Biochemist: The target is a DUF6538 domain-containing protein from Camelimonas lactis, possibly just one domain of it: MVLSMARPFKHPKTGMYWFRRVVPKDLQALVGKREERRSLRTKDPAKAREAHSAVAAEVEAHWAALRSPALTLNNREIVALAGTVYAEMVAQFAGEPGSPSTWDHVLRIDQEFRQAGKLEEWNGAMVDTLLRRKALHVDATTRARLYDHESPRLSVP

The starting design is a 66-residue minibinder: QEEEEEEEDEEEEEDMDDDEKRFKKKQKKLLKLLKKKTGNPETYKALKWFIDKMFRFFILMLRKNQ

Folding the sequences together gives this model.
Amino acid sequence: MVLSMARPFKHPKTGMYWFRRVVPKDLQALVGKREERRSLRTKDPAKAREAHSAVAAEVEAHWAALRSPALTLNNREIVALAGTVYAEMVAQFAGEPGSPSTWDHVLRIDQEFRQAGKLEEWNGAMVDTLLRRKALHVDATTRARLYDHESPRLSVP
Amino acid sequence: QEEEEEEEDEEEEEDMDDDEKRFKKKQKKLLKLLKKKTGNPETYKALKWFIDKMFRFFILMLRKNQ
């Protein structure tokens, strides 16, 4: 499949350009969808072509990672991955840190999800996006450890 | 307040890519679970503040790092 040769799709209603590609059948279960769609966030055809190329490269790297054997990451690698977003997360709370009682509620729910084995429901979207952005395909053990390191406890000011 | 949230979600979904839609869907499911689980309006309000802030952070990250 040649992703870099495809052209941006112009949305007929909004004029916004999109990347759109059918996910190969062998990857659909891992990707969780039949078609990859990404807004290019522009109505300018020239900027759309540039953005399309960048998105295509990211999608191609992600699909290539999924075709490779799943990795087991060590603790240093997991901490490094979790830390790539940590500073920006902390910055989001710097101007609006929330009350101590709010954080008591957040930490209580985090603990309840941890005890119930439901950390994926609590922070799985963050973990999934981190892995995709880094073009990483990891085994279930590594994924579970990432759920633990993306805990709200690390974001408490 | 909730009725405005549903209208905004439909407009946001038209402009959102697949990753953003997936995260928004998970956010909605989590908020429904927490509303049922807590039973206390003040507790839910605090948790909603946190979840909405994390959603906004995540969307900004997705759009910044394309």

How does it sit?

Structural biologist: Its second and third helices lay hydrophobic side chains, including Leu34, Leu47, Trp49, Phe50 and Phe57, across the target's Met89, Phe93, Val106, Ile109 and Trp122. An acidic stretch nearer its N-terminus meets the target's Lys13, Arg37, Arg41 and Arg132. Every structure and binding outcome here is computed, not measured. Each candidate is compared with the reference, the best design so far.

Biochemist: Binder Asp15 grazes the target's Trp18, Ser39 and Arg41, while binder Lys37 lies against target Ile109 and pairs with Glu112. Could D15L+K37R give a tighter hold?

Structural biologist: Yes, a tighter predicted hold, and this becomes the reference. Leu15 rests on the target's Thr14 and Met16. Arg37 keeps the salt bridge and reaches target Phe113, perhaps because its flat guanidinium suits an aromatic neighbour. Either replacement could be responsible.

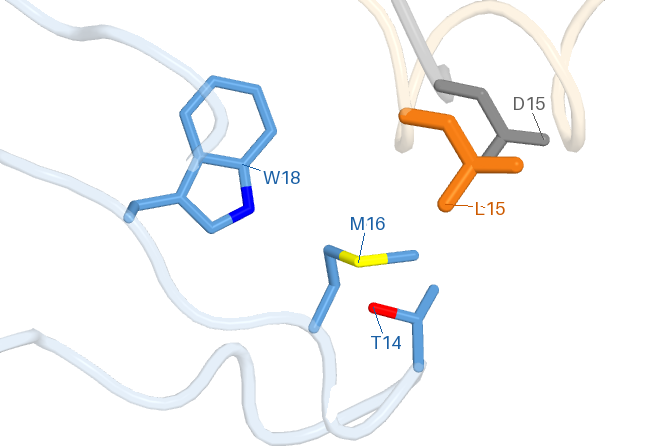
D15L beside target Thr14, Met16 and Trp18, with the old side chain gray, the new one orange and target residues blue. The close-ups each come from a single predicted structure, whose polar contacts are dashed; the description keeps to bonds found in a majority of the models.

Biochemist: With that leucine on target Thr14 and Met16, and binder Leu33 against target Phe113, say whether L15S+L33I hurts or helps.

Structural biologist: It hurts predicted binding badly. No reliable pose emerges, so there are no new contacts to read. Serine offers less nonpolar surface and isoleucine branches closer to the backbone, but this pair cannot tell us which matters.

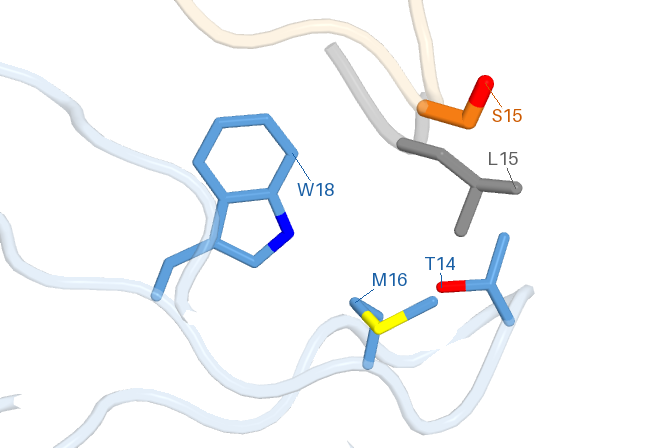
L15S near target Thr14, Met16 and Trp18.

Biochemist: Does L33I+Q66H undermine what the reference does well? Binder Leu33 touches target Phe113, and the terminal Gln66 touches target Arg133.

Structural biologist: No, it keeps pace in the prediction, and the reference stays. Ile33 only brushes target Glu121, and His66 settles by target Val55. Isoleucine seems tolerable here, which casts suspicion on Ser15, or the combination, in the previous candidate.

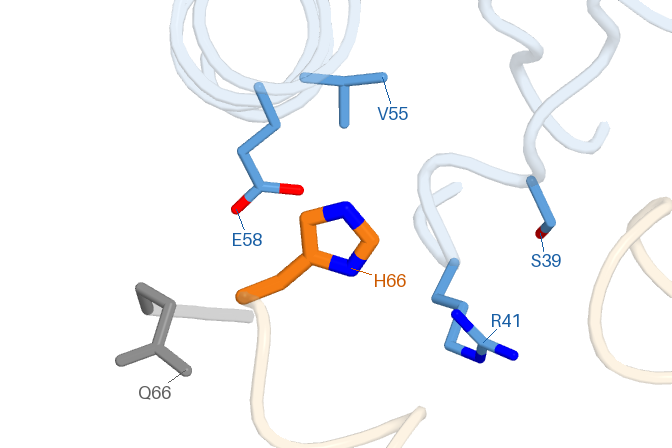
Q66H with target Ser39, Arg41, Val55 and Glu58, the old binder overlaid on the new pose.

Biochemist: Binder Arg22 sits near the target's like-charged Lys33 and Arg132, Ile51 meets target Trp122, and Lys64 has a backbone hydrogen bond with target Arg133. Could R22K+I51T+K64Q tighten the hold?

Structural biologist: No, the modelled hold is far looser. Gln64 leans on target Arg133, but Lys22 and Thr51 find no lasting partner. A smaller, polar threonine may cover the tryptophan poorly, though the replacements aren't separated.

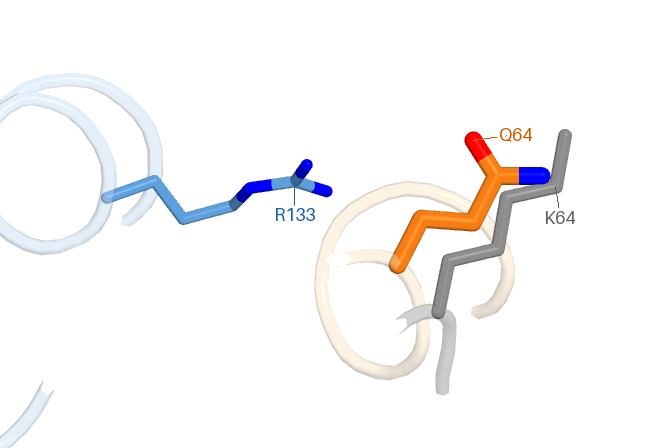
K64Q beside target Arg133.

Biochemist: Binder Lys53 lies along target Phe93 and pairs with Glu96, while Gln66 touches target Arg133. Does K53L+Q66F hurt or help?

Structural biologist: It hurts greatly in the model, leaving no trustworthy pose. Lysine provides both a hydrocarbon stem for the ring and a charge for the glutamate. Leucine lacks that charge, a plausible cost, although Phe66 may contribute.

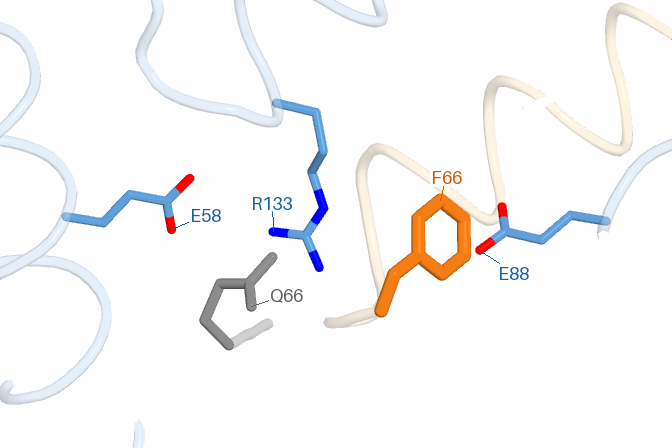
Q66F with target Glu58, Glu88 and Arg133, the variant overlaid on the earlier design's pose.

Biochemist: Binder Asp18 forms a salt bridge with target Arg37. Thr43 touches target His105, and Ala46 touches both that histidine and Thr102. Does D18S+T43I+A46S undermine the reference?

Structural biologist: No, it is predicted to build on it, and all three carry forward. Ser18 hydrogen-bonds to target Lys33 and the backbone of Glu35 and Arg37. Ile43 stays against target His105, and Ser46 adds a hydrogen bond to it. Small hydroxyl groups may fit these polar spots well, but the credit is shared.

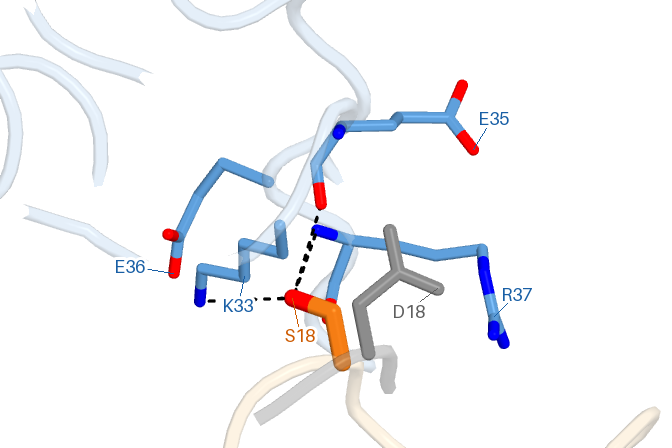
D18S among target Lys33, Glu35, Glu36 and Arg37.

Biochemist: Binder Glu14 skims target Arg37, Met54 contacts the target's Met89, Phe93 and Met126, and Phe58 covers its Met126 and Thr129. Could E14L+M54R+F58L grip more tightly?

Structural biologist: No, the computed hold stays similar, so the reference stands. Leu14 remains peripheral, and Leu58 keeps its predecessor's partners and adds target Ala125. Arg54 lies along both methionines and hydrogen-bonds to the backbone of target Trp122. Its long stem probably stands in for methionine while its tip finds a polar partner.

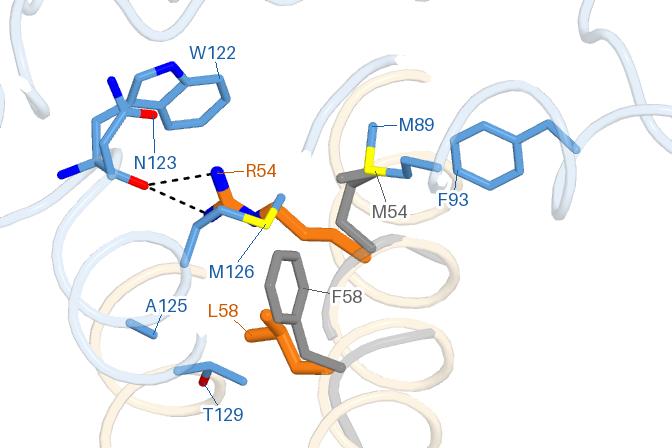
M54R+F58L with target Met89, Phe93, Trp122, Met126 and Thr129.

Biochemist: Binder Phe23 rests on target Ala125 and Met126, Leu34 on Ile109, Phe113 and Trp122, and Leu47 on Val106 and Ile109. Say whether F23L+L34Q+L47K hurts or helps.

Structural biologist: It hurts, with far weaker predicted binding and no dependable pose. Putting an amide and a charge against that greasy patch probably costs them their water with little in return.

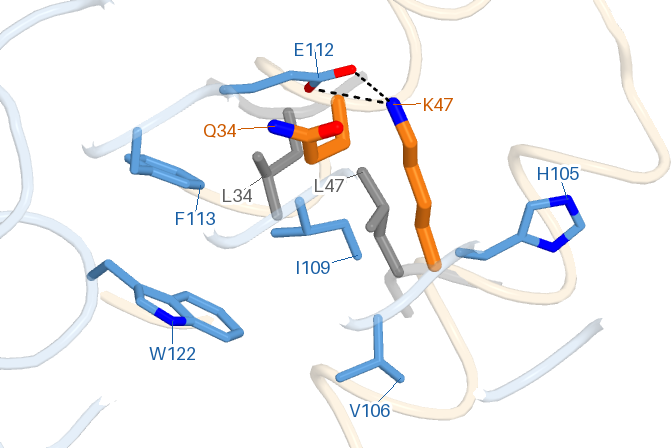
L47K+L34Q near target Val106, Ile109, Phe113 and Trp122.

Biochemist: Binder Leu30 and Ile51 both touch target Trp122, and Leu47 touches target Val106 and Ile109. Does L30R+L47Q+I51F undermine that arrangement?

Structural biologist: Yes, severely in the prediction, and the binder finds no convincing placement. Arginine and glutamine bring polarity to a nonpolar surface, while phenylalanine might crowd it. Any of them could be the cause.

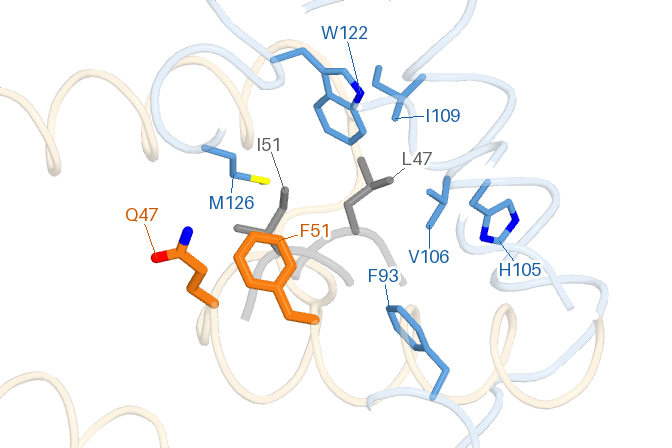
I51F+L47Q with target Val106, Ile109 and Trp122, the variant overlaid on the earlier design's pose.

Biochemist: Binder Leu34 spans target Ile109, Phe113 and Trp122, with Arg37 also on Phe113 and Ile51 on Trp122. Could L34I+R37H+I51Q strengthen the hold?

Structural biologist: No, the expected hold is looser. None of the new side chains keeps a steady contact. Even isoleucine fails to take over from leucine in this company, so shape may matter alongside hydrophobicity.

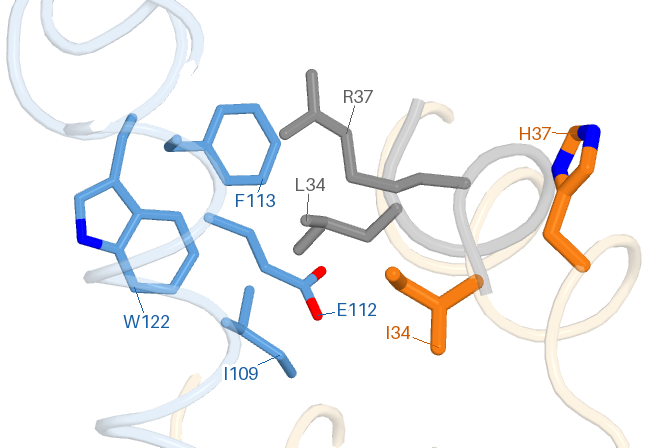
L34I+R37H beside target Ile109, Glu112, Phe113 and Trp122.

Biochemist: Binder Leu15 now touches target His11, Lys26 meets target Ala125 and pairs with Asp128, and Thr38 has no regular partner. Does L15D+K26A+T38V hurt or help?

Structural biologist: It helps predicted binding and becomes the reference. The restored Asp15 makes a backbone hydrogen bond with target Arg41, Ala26 just grazes target Ala125, and Val38 stays clear. Binder Asp17 and Asp19 gain salt bridges to target Arg133. A more negative binder may suit this basic region, and leucine at 15 is evidently dispensable here.

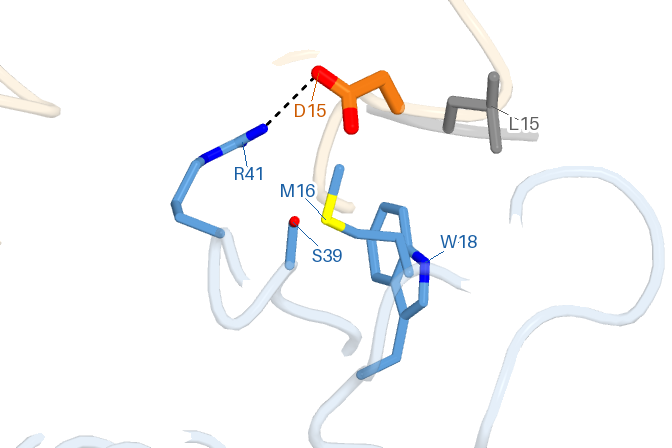
L15D with target Met16, Trp18, Ser39 and Arg41, the old binder overlaid on the new pose.

Biochemist: Binder Arg37 pairs with target Glu112, and Ile43 sits against target His105. Does R37K+I43Y undermine the reference?

Structural biologist: Yes, the prediction is weaker. Yet Lys37 keeps the salt bridge, and Tyr43 spreads over target His105, Arg108 and Ile109, hydrogen-bonding to the last one's backbone. The distant bridges to target Arg133 disappear, so the bulkier ring may shift the binder. More local contact need not mean a better fit.

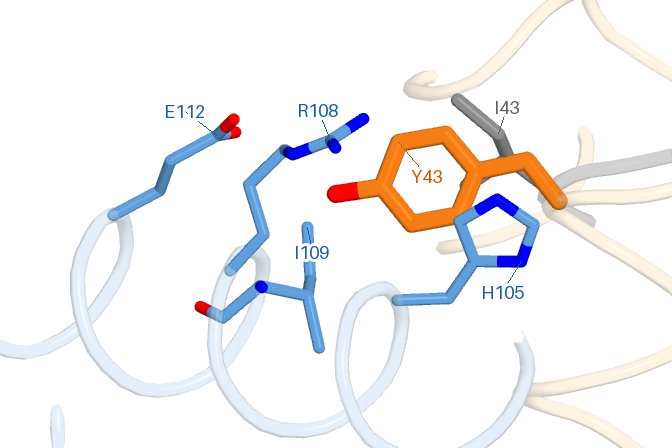
I43Y near target His105, Arg108, Ile109 and Glu112.

Biochemist: Binder Leu34 contacts target Ile109 and Phe113, Ile43 contacts His105, and Leu47 contacts Val106 and Ile109. Could L34Q+I43L+L47Y give a firmer hold?

Structural biologist: No, a far looser one in the model, with no credible pose. Glutamine again brings polarity to the hydrophobic patch, and tyrosine may be too large for Leu47's space, though neither is tested alone.

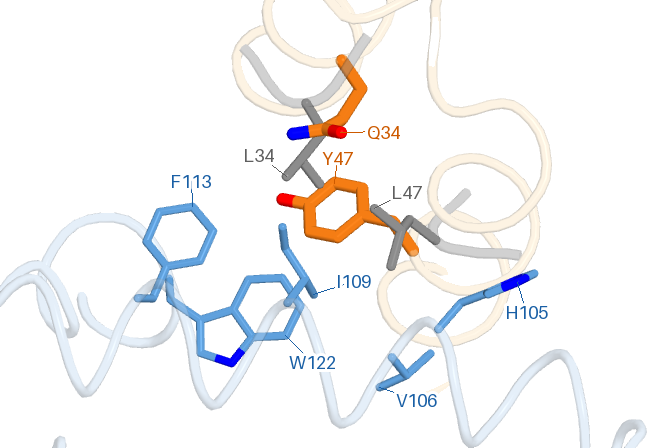
L47Y+L34Q with target Val106, Ile109, Phe113 and Trp122, the variant overlaid on the earlier design's pose.

Biochemist: Binder Asp19 pairs with target Lys33, Arg38, Arg132 and Arg133. Leu34 touches target Ile109 and Phe113, and Phe50 nestles among target Phe93, Trp103, Val106, Trp122 and Pro152. Say whether D19G+L34F+F50N hurts or helps.

Structural biologist: It hurts predicted binding heavily, and the pose becomes uncertain. Glycine removes a well-placed charge and can loosen a helix, while asparagine probably leaves the aromatic pocket underfilled. Phe34's share is unclear.

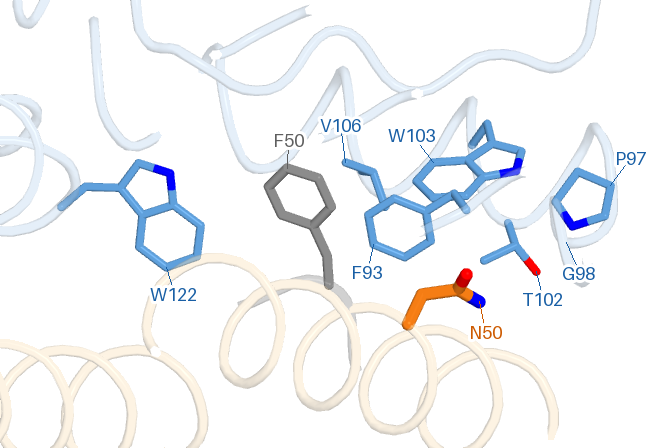
F50N among target Phe93, Trp103, Val106 and Trp122.

Biochemist: Binder Asp15 has its backbone hydrogen bond with target Arg41. Arg22 bonds to the backbone of target Val31, near Arg132, and Arg37 pairs with target Glu112. Does D15E+R22L+R37K undermine the reference?

Structural biologist: Yes, computed binding falls. Glu15 moves to target His11, Leu22 only brushes target Val31 and Gly32, and Lys37 retains its bridge. Relieving the like-charge pairing may not repay the lost hydrogen bonds, though Lys37 also appeared in an earlier weaker candidate.

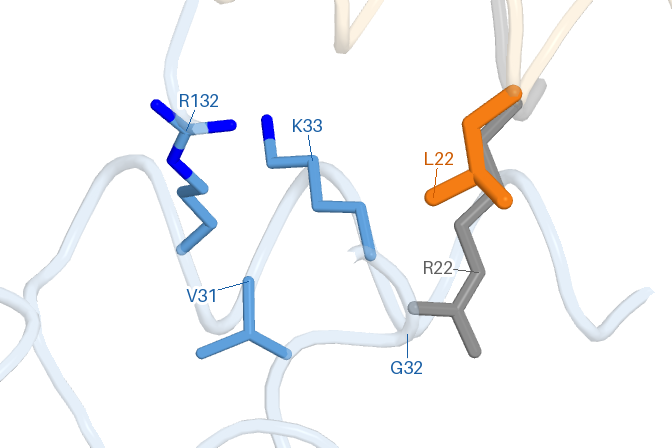
R22L beside target Val31, Gly32, Lys33 and Arg132.

Biochemist: Binder Met16 skims target Trp18, Arg22 bonds to target Val31's backbone, and Trp49 covers target Phe93, Pro97, Gly98, Thr102 and Trp103. Could M16L+R22K+W49Y tighten the hold?

Structural biologist: No, it is predicted to loosen. Leu16 stays marginal, and Lys22 touches target Gly32 without the hydrogen bond. Tyr49 bonds to target Glu96's backbone but loses Thr102 and Trp103, suggesting that tryptophan's broader ring fits better.

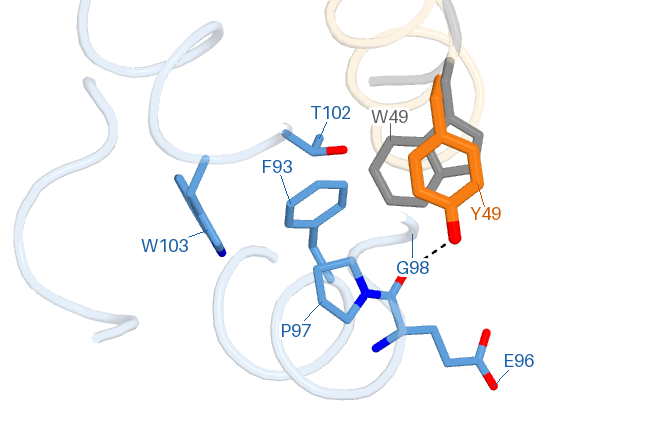
W49Y with target Phe93, Glu96, Pro97, Gly98, Thr102 and Trp103.

Biochemist: Binder Ile43 touches target His105, and Met54 touches target Met89, Phe93 and Met126. Does I43S+M54L hurt or help?

Structural biologist: It hurts a great deal in the prediction. Ser43 hydrogen-bonds to the histidine, and Leu54 keeps both methionines but loses Phe93. Arg54 also lacked that contact without an overall penalty, so its loss is an incomplete explanation. Leucine's branching or serine's smaller surface may matter.

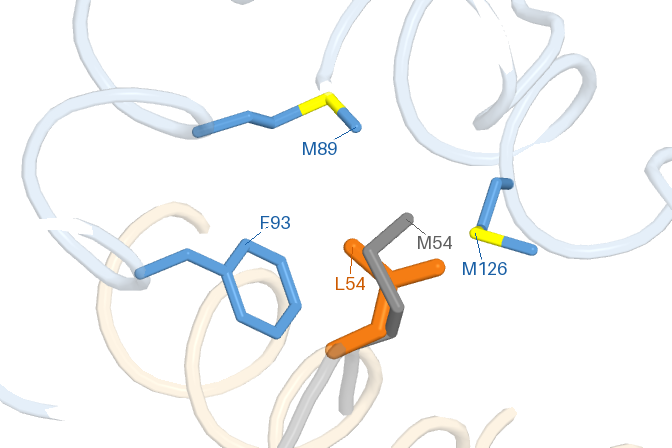
M54L beside target Met89, Phe93 and Met126.

Biochemist: Binder Asp15 bonds with target Arg41, Arg37 pairs with Glu112, and Phe57 lies across target Met89, Gln92, Phe93 and Glu96. Does D15E+R37F+F57E undermine the reference?

Structural biologist: Yes, modelled binding is far weaker. Glu15 makes only glancing contacts. Phe37 touches target Ile109, Glu112 and Phe113 but cannot form a salt bridge. Glu57 keeps only target Met89 and Gln92, and its charge is probably unwelcome near the acidic Glu96.

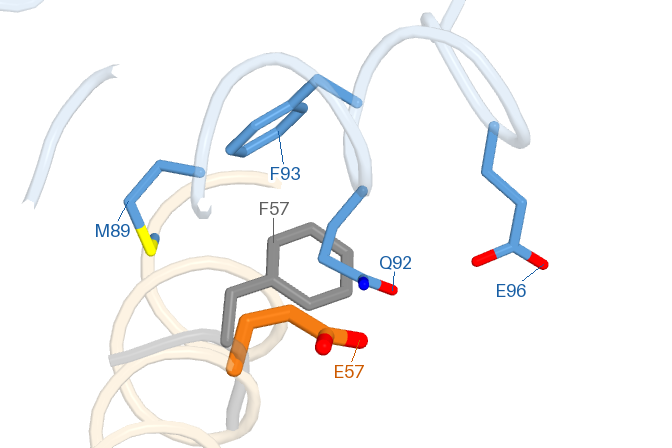
F57E near target Met89, Gln92, Phe93 and Glu96.

Biochemist: Which design comes out best overall?

Structural biologist: The reference that emerged with L15D+K26A+T38V: QEEEEEEEDEEEEEDMDSDEKRFKKAQKKLLKLLKKRVGNPEIYKSLKWFIDKMFRFFILMLRKNQ

Relative to the start it carries D18S+K26A+K37R+T38V+T43I+A46S, with Asp15 restored. Its predicted binding is far better, and its interface is modelled confidently.

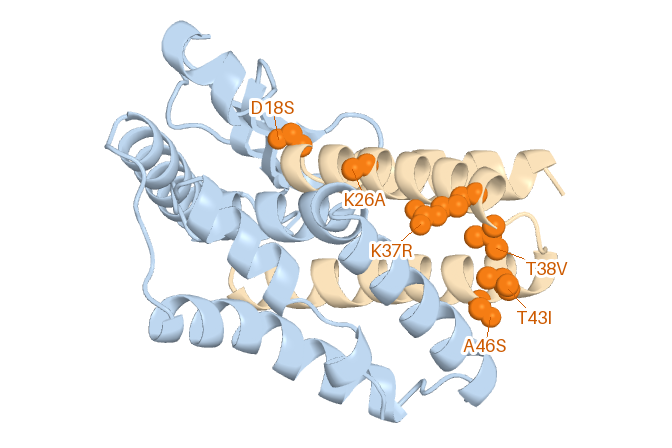
The final complex, target pale blue and binder pale orange, with side chains that differ from the start as orange spheres.

Biochemist: So what does this target want from a binder?

Structural biologist: The predictions favor a closely fitted hydrophobic core, although the replacements all came in groups, so individual preferences are inferred. That means binder Trp49, Phe50 and Phe57 around target Phe93, and aliphatic Leu30, Leu34 and Leu47 over the patch formed by target Val106, Ile109, Phe113 and Trp122, with Ile51 retained. Position 54 accepts a long, flexible methionine or arginine, and 58 phenylalanine or leucine.

At the rim they favor binder Arg37 facing target Glu112, Lys53 facing Glu96, and Ile43 and Ser46 at His105. The target's basic region suits binder Ser18 and the acidic Asp17 and Asp19, with Arg22 reaching the backbone of target Val31. They disfavor polar or bulkier residues at binder positions 34, 47 and 51, shrinking the aromatics at 49, 50 and 57, and giving up the rim's salt bridges for extra hydrophobic surface.